Designing a minibinder against a DUF1993 domain-containing protein

The target was a DUF1993 domain-containing protein from Alphaproteobacteria, possibly represented here by a single domain.

Target sequence: MTVSLYSVAVPPMLQILSATSGLLTKARAFCAEQGVAEAELAEIRLAPDMWPFSWQVRACTTYSASAVQALESGRHAPDFCDVPADFDVLDGMVADAIAVLRGVSPEVIDAAADKNVLYTIQDFGMNFTGADFITSFTLPSFHFHAAMVYAILRNQGLTIGKRDFLGRVLRKA

The starting design, a helical minibinder of 68 residues, was: MTLDEFLSGLSPHQRRLAEAIVEGYREARREASGDERARVDRSFKELLIMNVAISKADAAELLRIARQ

This is the structural model for those sequences.
């Protein structure tokens, strides 16, 4: 029995993005309770040379919804413009990514498994099959950035744990 | 071109990342010896391309500036 590309990518992405939306809600509550400006939290980074919280949230959408859309076009060229330090914008990005993923066709995703995807940043590029693009680059990148969202919040003092990061795991009934 | 001149052409977020990467590079380069220096130089350019999203040519130029 062959596992479909859709099934290993999209339901797990939805699971983590839904949990990430929940983390954003908890972050806003934390800001209100502690008197911390949301814009300040949005700019926090774990190291000087790492992306701030707002960019980590955007990256969760880049390496989920946008990457899945790139299977159809054959090209993924992420946008590196500035992310507003605004939680309404961040909530919107995650909600939009979830809506995109809910609308993808399993048949279209599965058909792309052996097709080429070119990933680019400026003049740098990497070619993948659709399957390798998802399993070896996109999913690891997605989980990395989702973990950074969790880690920044935990480091700032939110009372969250691994369950808040995982959300509702996909268990056998 | 000076470091300040190069950085002035970047967006505010790109500049903050590039400044931090240059600082870390200079520290790592001072501590490195032999073959480690080539690896440190290569890692610096890779971080600039992947995290700051500048061209290979600009990454090479910033490497040249940062080594001065």
């Amino acid at each position: 029995m062959t596992v479909s590309l859709y099934s290993v990518a999209v339901p797990p992405m939805l699971q983590i993005l839904s949990a990430t939306s929940g983390l954003l809600t908890k972050a806003r509550a934390f800001c209100a309770e502690q008197g911390v400006a949301e814009a300040e939290l949005a700019e926090i980074r774990l190291a000087p040379d790492m992306w701030p919280f707002s960019w980590q949230v955007r990256a969760c959408t880049t390496y989920s919804a946008s990457a899945v859309q790139a299977l159809e076009s054959g090209r993924h060229a992420p946008d590196f413009c500035d992310v507003p330090a605004d939680f309404d914008v961040l909530d919107g990005m995650v909600a939009d990514a979830i809506a995109v993923l809910r609308g993808v066709s399993p048949e279209v995703i599965d058909a792309a498994a052996d097709k080429n995807v070119l990933y680019t940043i400026q003049d740098f590029g990497m070619n993948f099959t659709g399957a390798d693009f998802i399993t070896s680059f996109t999913l690891p990148s997605f989980h990395f950035h989702a973990a950074m969202v969790y880690a920044i919040l935990r480091n700032q003092g939110l009372t969250i744990g691994k369950r808040d990061f995982l959300g509702r795991v996909l268990r056998k009934a | 071109m000076t470091l300040d001149e190069f950085l002035s052409g970047l967006s505010p977020h790109q500049r903050r990342l590039a400044e931090a990467i240059v600082e870390g590079y200079r520290e790592a380069r001072r501590e490195a010896s032999g073959d480690e220096r080539a690896r440190v130089d290569r890692s610096f350019k890779e971080l600039l391309i992947m995290n700051v999203a500048i061209s290979k040519a600009d990454a090479a130029e910033l490497l040249r500036i940062a080594r001065q």

The site on the target had three parts. One stretch ran from Glu43 to Trp55 and included a loop carrying Arg45, Pro48, Asp49, Met50, Trp51 and Pro52. Another loop supplied Phe80 and Asp82, and a region of strand and loop ran from Ile121 to Met126. The starting binder laid its second helix against the first stretch, while its third helix, the following loop and the start of its fourth helix reached Trp51, Phe80 and Ile121 to Phe124.

Every structure and binding outcome described here came from computation, with no experimental measurement. Each mutant was made from the working design, the best up to that point, and compared with it.

1. Changing binder alanine 53 to asparagine made predicted binding far weaker. Ala53, in the loop after the third helix, had packed against target Phe80 and formed a backbone hydrogen bond with target Gln122. The mutant could not be placed reliably on the target, so its contacts were unknown. A larger, polar amide was probably a poor match for the space beside the aromatic ring. Alanine was retained.

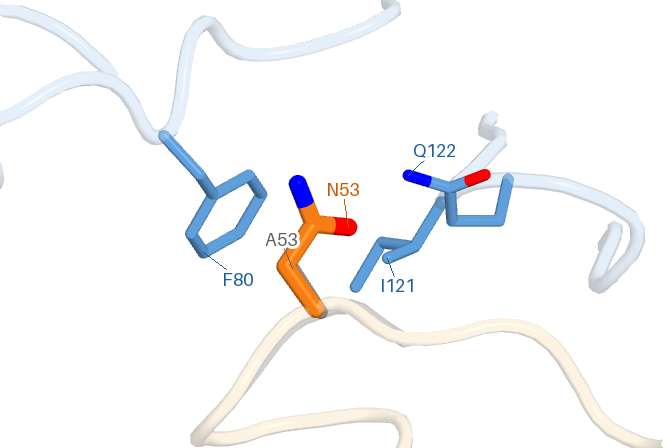
Binder alanine 53 to asparagine, overlaid on the earlier pose near target Phe80, Ile121 and Gln122, with the old side chain gray, the new one orange and target residues blue. Throughout, dashed lines are the polar contacts of just the one model drawn; the text goes by what most predictions agree on, which may be fewer bonds.

2. With lysine 56 changed to histidine, predicted binding fell steeply. Lys56, in the binder's fourth helix, had lain against target Asp123 and shared a backbone hydrogen bond with it. No trustworthy arrangement of the complex emerged for the mutant. Histidine's shorter, stiffer side chain may have been unable to lie along the aspartate as lysine did, and the mutation was dropped.

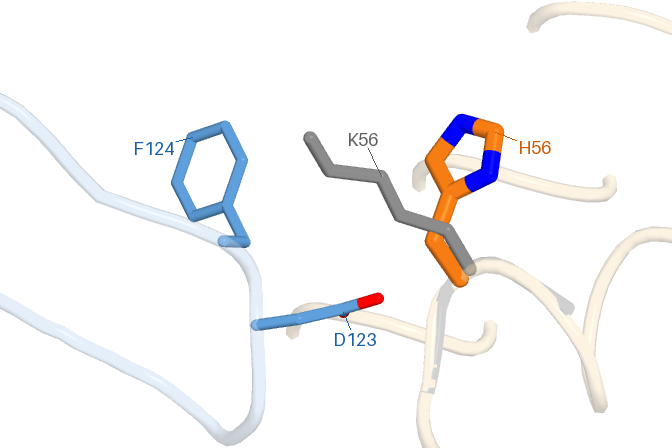
Binder lysine 56 to histidine, overlaid on the earlier pose beside target Asp123 and Phe124.

3. The next mutant combined serine 11 to phenylalanine, alanine 20 to glutamate and isoleucine 54 to tryptophan, and its predicted binding was much weaker. The binder's loop residues Ser11 and Ile54 had only grazed target Asp82 and Gln122, respectively, while Ala20 in the second helix had rested on target Pro48 and Asp49. The mutant's position was uncertain. Glutamate could have been repelled by Asp49, or either new aromatic group could have been too bulky, but the effects could not be separated. None was kept.

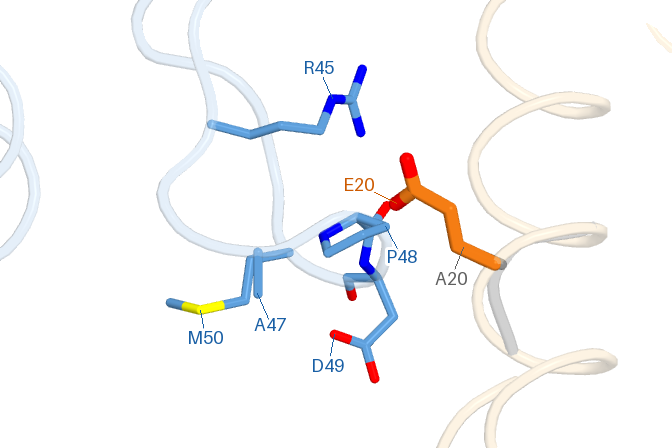
Binder alanine 20 to glutamate, overlaid on the earlier pose near target Arg45, Ala47, Pro48, Asp49 and Met50.

4. Mutating lysine 56 to serine also greatly weakened predicted binding. The binder shifted on the target, and Ser56 made no lasting contact in place of the packing and backbone hydrogen bond with target Asp123. Serine could in principle have made the same backbone bond, which suggested that a longer side chain helped hold this segment in position. Lysine stayed.

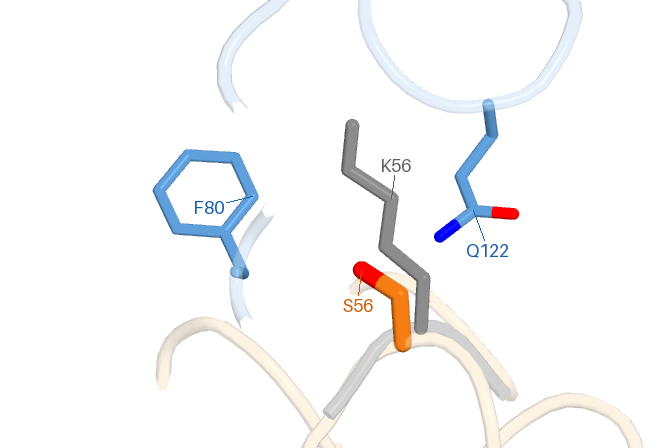
Binder lysine 56 to serine, with the old binder overlaid on the new pose and target Phe80 and Gln122 shown.

5. Alanine 53 to serine gave far weaker predicted binding. Alanine's contacts with target Phe80 and Gln122 gave way to a complex that could not be modelled with confidence. Serine adds only a hydroxyl group, so the position seemed to tolerate very little extra size or polarity. The starting sequence remained the working design.

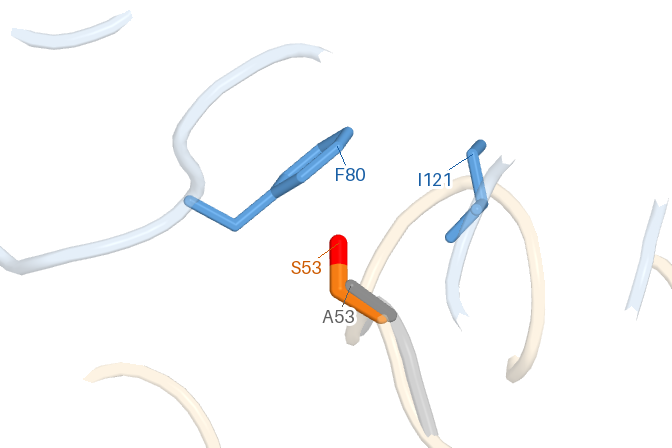
Binder alanine 53 to serine, overlaid on the earlier pose near target Phe80 and Ile121.

6. Predicted binding became stronger when isoleucine 21 was changed to glutamine. Both residues, in the second helix, merely brushed target Asp49. The gains appeared elsewhere: binder Ser11 hydrogen-bonded to target Asp82, binder His13 formed a backbone hydrogen bond with the same aspartate, and binder Leu17 packed against target Trp55. A polar residue at this acidic edge may have let the helix settle better, although the contacts at position 21 did not explain the gain. This mutant became the working design.

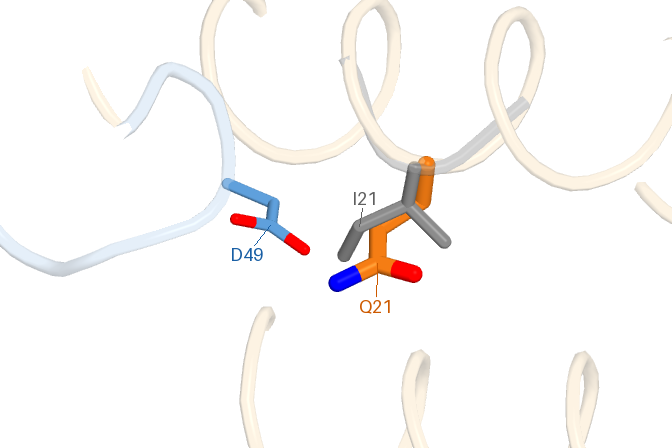
Binder isoleucine 21 to glutamine, beside target Asp49.

7. Glutamine 14 to asparagine, leucine 17 to aspartate and alanine 53 to leucine were introduced together, and predicted binding dropped sharply. Binder Gln14 had only skirted target Trp55 and Asp82, but Leu17 had nestled against target Asp49, Met50, Trp51 and Trp55. No dependable pose was found. Aspartate would have put a negative charge among nonpolar groups and near Asp49, while leucine might have crowded target Phe80 where Ala53 had sat. Either was a plausible cause, and the whole set was discarded.

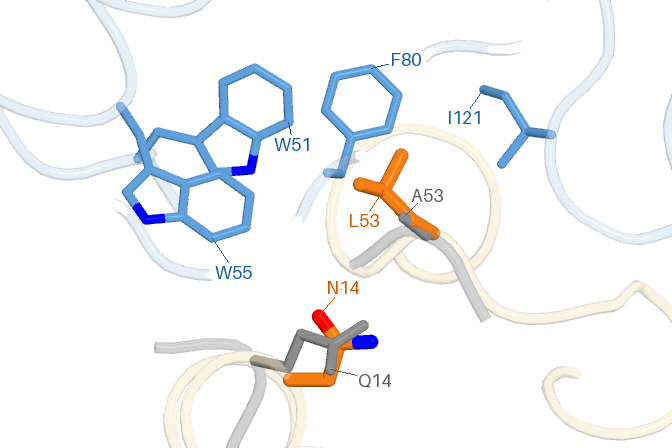
Binder alanine 53 to leucine and glutamine 14 to asparagine, with target Trp51, Trp55, Phe80 and Ile121.

8. A mutant carrying alanine 20 to valine, asparagine 51 to alanine and lysine 56 to arginine had much weaker predicted binding. Binder Val20 still met target Pro48 and Asp49. Arg56 kept lysine's contacts with target Asp123 and Phe124, adding a salt bridge to Asp123 and a hydrogen bond to its backbone, and binder Ser55 gained contact with target Gln122.

Against this, binder Leu17 left target Trp55. Ala51, in the third helix, kept a backbone hydrogen bond with target Trp51 but lost asparagine's side-chain bonds to Trp51 and the Asp49 backbone. Those losses may have outweighed the new salt bridge, though no mutation was tested alone. The working design was unchanged.

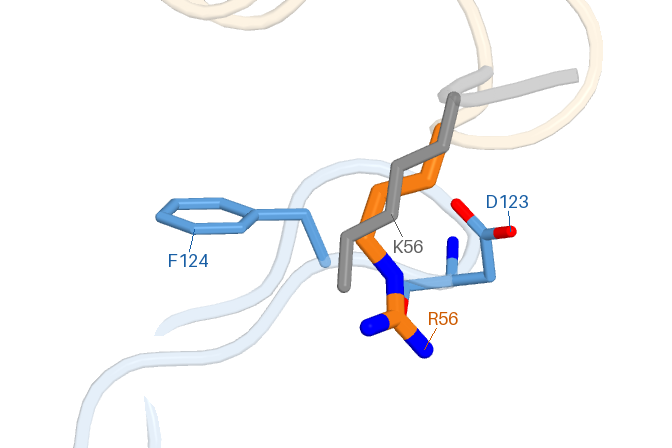
Binder lysine 56 to arginine, beside target Asp123 and Phe124.

9. For alanine 20 to proline, predicted binding was weaker. Proline still lay on target Pro48 and Asp49, and binder Gln21 now packed on Asp49 too. Binder His13, however, exchanged its packing on target Pro52 and its backbone bond with Asp82 for a hydrogen bond to the Phe80 backbone and contact with Cys81. Binder Ser11 also let go of Asp82. Proline cannot donate a helical hydrogen bond, so it probably distorted the second helix. It was not adopted.

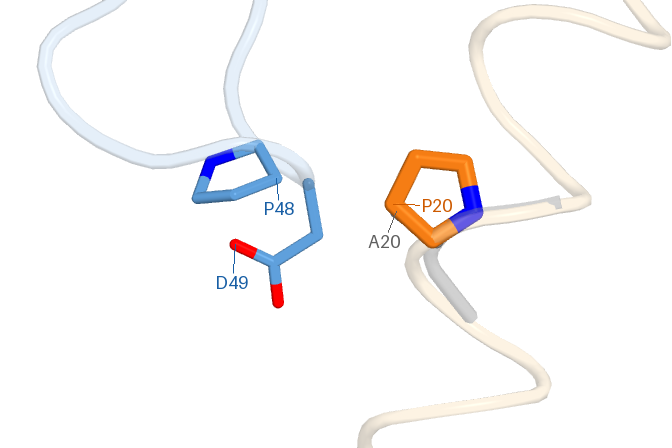
Binder alanine 20 to proline, against target Pro48 and Asp49.

10. Replacing proline 12 with lysine strengthened predicted binding. Pro12, at the start of the second helix, had scarcely reached target Asp82. Lys12 formed a backbone hydrogen bond with that residue and a salt bridge with target Glu43, and binder Arg16 came to lie against target Arg45. Lysine probably suited this acidic region in two ways, supplying a positive charge and the backbone NH that proline lacks. The mutation joined Gln21 in the working design.

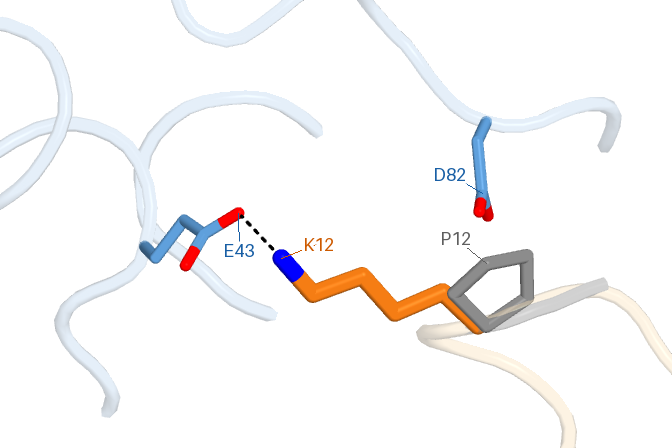
Binder proline 12 to lysine, with target Glu43 and Asp82.

11. Lysine 56 to glutamine left predicted binding about the same. Gln56 preserved the packing and backbone hydrogen bond with target Asp123 and added a bond to its backbone, but lost contact with target Phe124. A positive charge was apparently dispensable here. Taken with histidine and serine, the result pointed instead to a need for length and flexibility. The working design kept lysine.

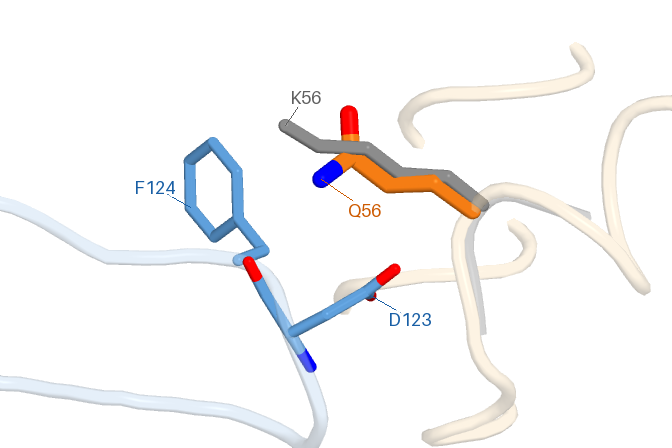
Binder lysine 56 to glutamine, beside target Asp123 and Phe124.

12. There was little change in predicted binding when leucine 17 became isoleucine. Binder Ile17 no longer reached target Met50 but still packed on Asp49, Trp51 and Trp55. A hydrophobic side chain of the same size seemed sufficient for the tryptophan surface, despite its different branching. Leucine was retained.

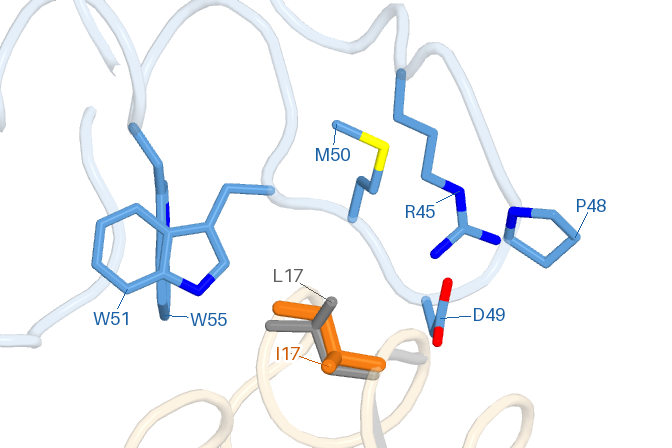
Binder leucine 17 to isoleucine, with target Arg45, Pro48, Asp49, Met50, Trp51 and Trp55.

13. Histidine 13 to asparagine made no clear difference to predicted binding. Binder His13 had packed on target Glu43, Pro52, Trp55 and Asp82. The smaller asparagine kept Trp55 and Asp82, including the backbone bond with the latter, and added hydrogen bonds to target Arg45 and Asp82. The polar gains may have offset the lost packing, and histidine stayed in place.

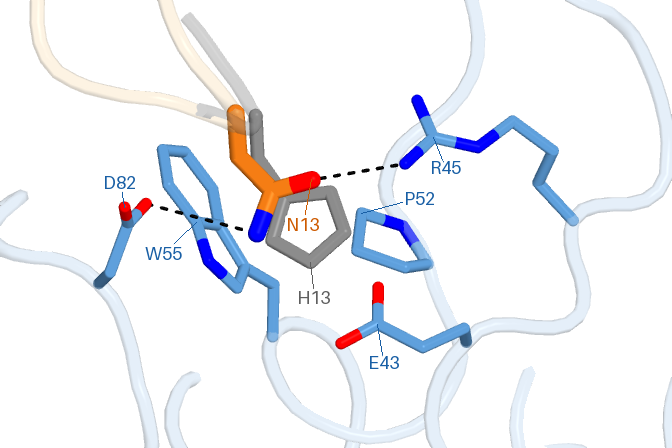
Binder histidine 13 to asparagine, among target Glu43, Arg45, Pro52, Trp55 and Asp82.

14. Shortening arginine 16 to alanine left predicted binding essentially unchanged. Arg16, in the binder's second helix, had packed against target Arg45, bringing like charges together. Ala16 made only glancing contact with Arg45 and Pro48. Lost packing and relieved repulsion may have cancelled, and the mutation was not carried forward.

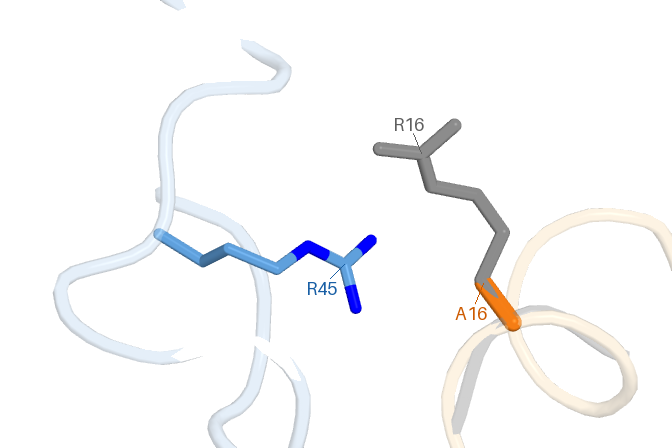
Binder arginine 16 to alanine, near target Arg45.

15. Glycine 24 to isoleucine, isoleucine 49 to valine and alanine 53 to glycine together gave stronger predicted binding. In the binder's second helix, Ile24 packed on target Asp49, where glycine had made no consistent contact. In the third, Val49 touched target Ile121 as well as Phe124. Gly53 gave up contact with target Phe80 but kept the backbone bond with Gln122, and binder Lys56 lost contact with Phe124.

Added bulk at position 24 and trimming at 49 and 53 may have let the surfaces fit more closely, although no single mutation could be credited. All three entered the working design.

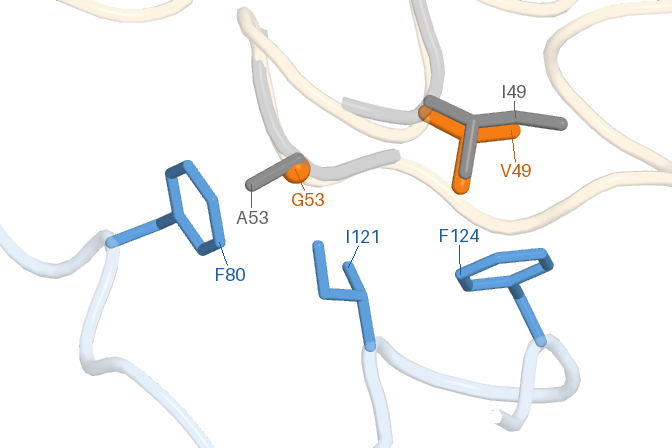
Binder alanine 53 to glycine and isoleucine 49 to valine, with target Phe80, Ile121 and Phe124.

16. When methionine 50 to valine, asparagine 51 to leucine and glycine 53 to phenylalanine were combined, predicted binding was far weaker. Binder Phe53 kept the backbone bond with target Gln122 and packed on Trp51, Trp55, Phe80 and Ile121, but its neighbours lost ground. Val50 kept target Phe124 without Ile121, and Leu51 lacked asparagine's side-chain bonds to target Trp51 and the Asp49 backbone. Binder Val49 left Ile121 and Phe124, and Leu17 left target Met50.

The large ring may have wedged the surfaces apart, though the other two mutations could equally have been responsible. The mutant was set aside.

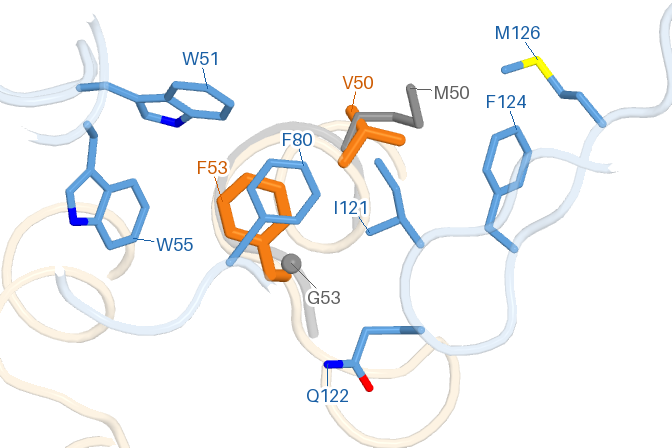
Binder glycine 53 to phenylalanine and methionine 50 to valine, with target Trp51, Trp55, Phe80, Ile121, Gln122, Phe124 and Met126.

The best design overall was mutant 15, which differed from the start by Lys12, Gln21, Ile24, Val49 and Gly53. Its interface was modelled with confidence, and its predicted binding was far stronger than that of the starting design.

Final sequence: MTLDEFLSGLSKHQRRLAEAQVEIYREARREASGDERARVDRSFKELLVMNVGISKADAAELLRIARQ

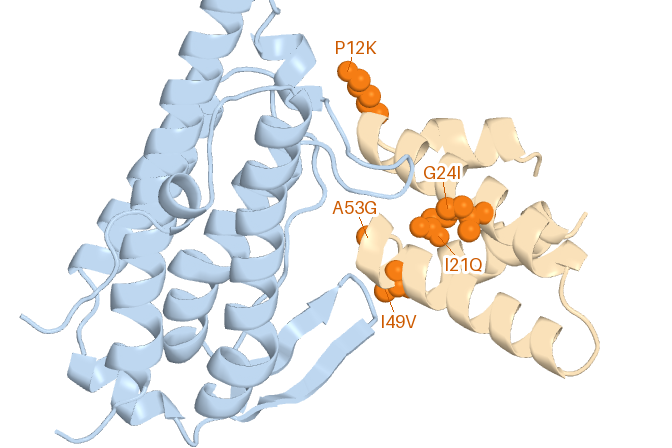
The final complex, with the target pale blue, the binder pale orange and side chains that differ from the start shown as orange spheres.

Along the binder's second helix, the predictions favored polar partners for the target's acidic residues: lysine at 12 for Glu43, and hydrogen bonds to Asp82 from Ser11 and the backbone at 12 and 13. Histidine or asparagine served at 13, and arginine was dispensable at 16. Leucine or isoleucine at 17 covered target Trp51 and Trp55. Alanine suited position 20 against target Pro48 and Asp49, with glutamine at 21 and isoleucine at 24 nearby.

Across the rest of the interface, the favored design set hydrophobic Val49 and Met50 against target Ile121 and Phe124, and used Asn51 to hydrogen-bond with target Trp51 and the Asp49 backbone. Position 53 was best kept very small, as glycine or alanine, with its backbone bonded to target Gln122. Position 56 called for a long, flexible side chain, lysine or glutamine, along target Asp123.

The predictions argued against proline at binder positions 12 and 20, polar side chains at 53, and histidine or serine at 56. On the less certain evidence of combined mutations, they also disfavored acidic residues at 17 or 20, bulk at 53 and the loss of Asn51.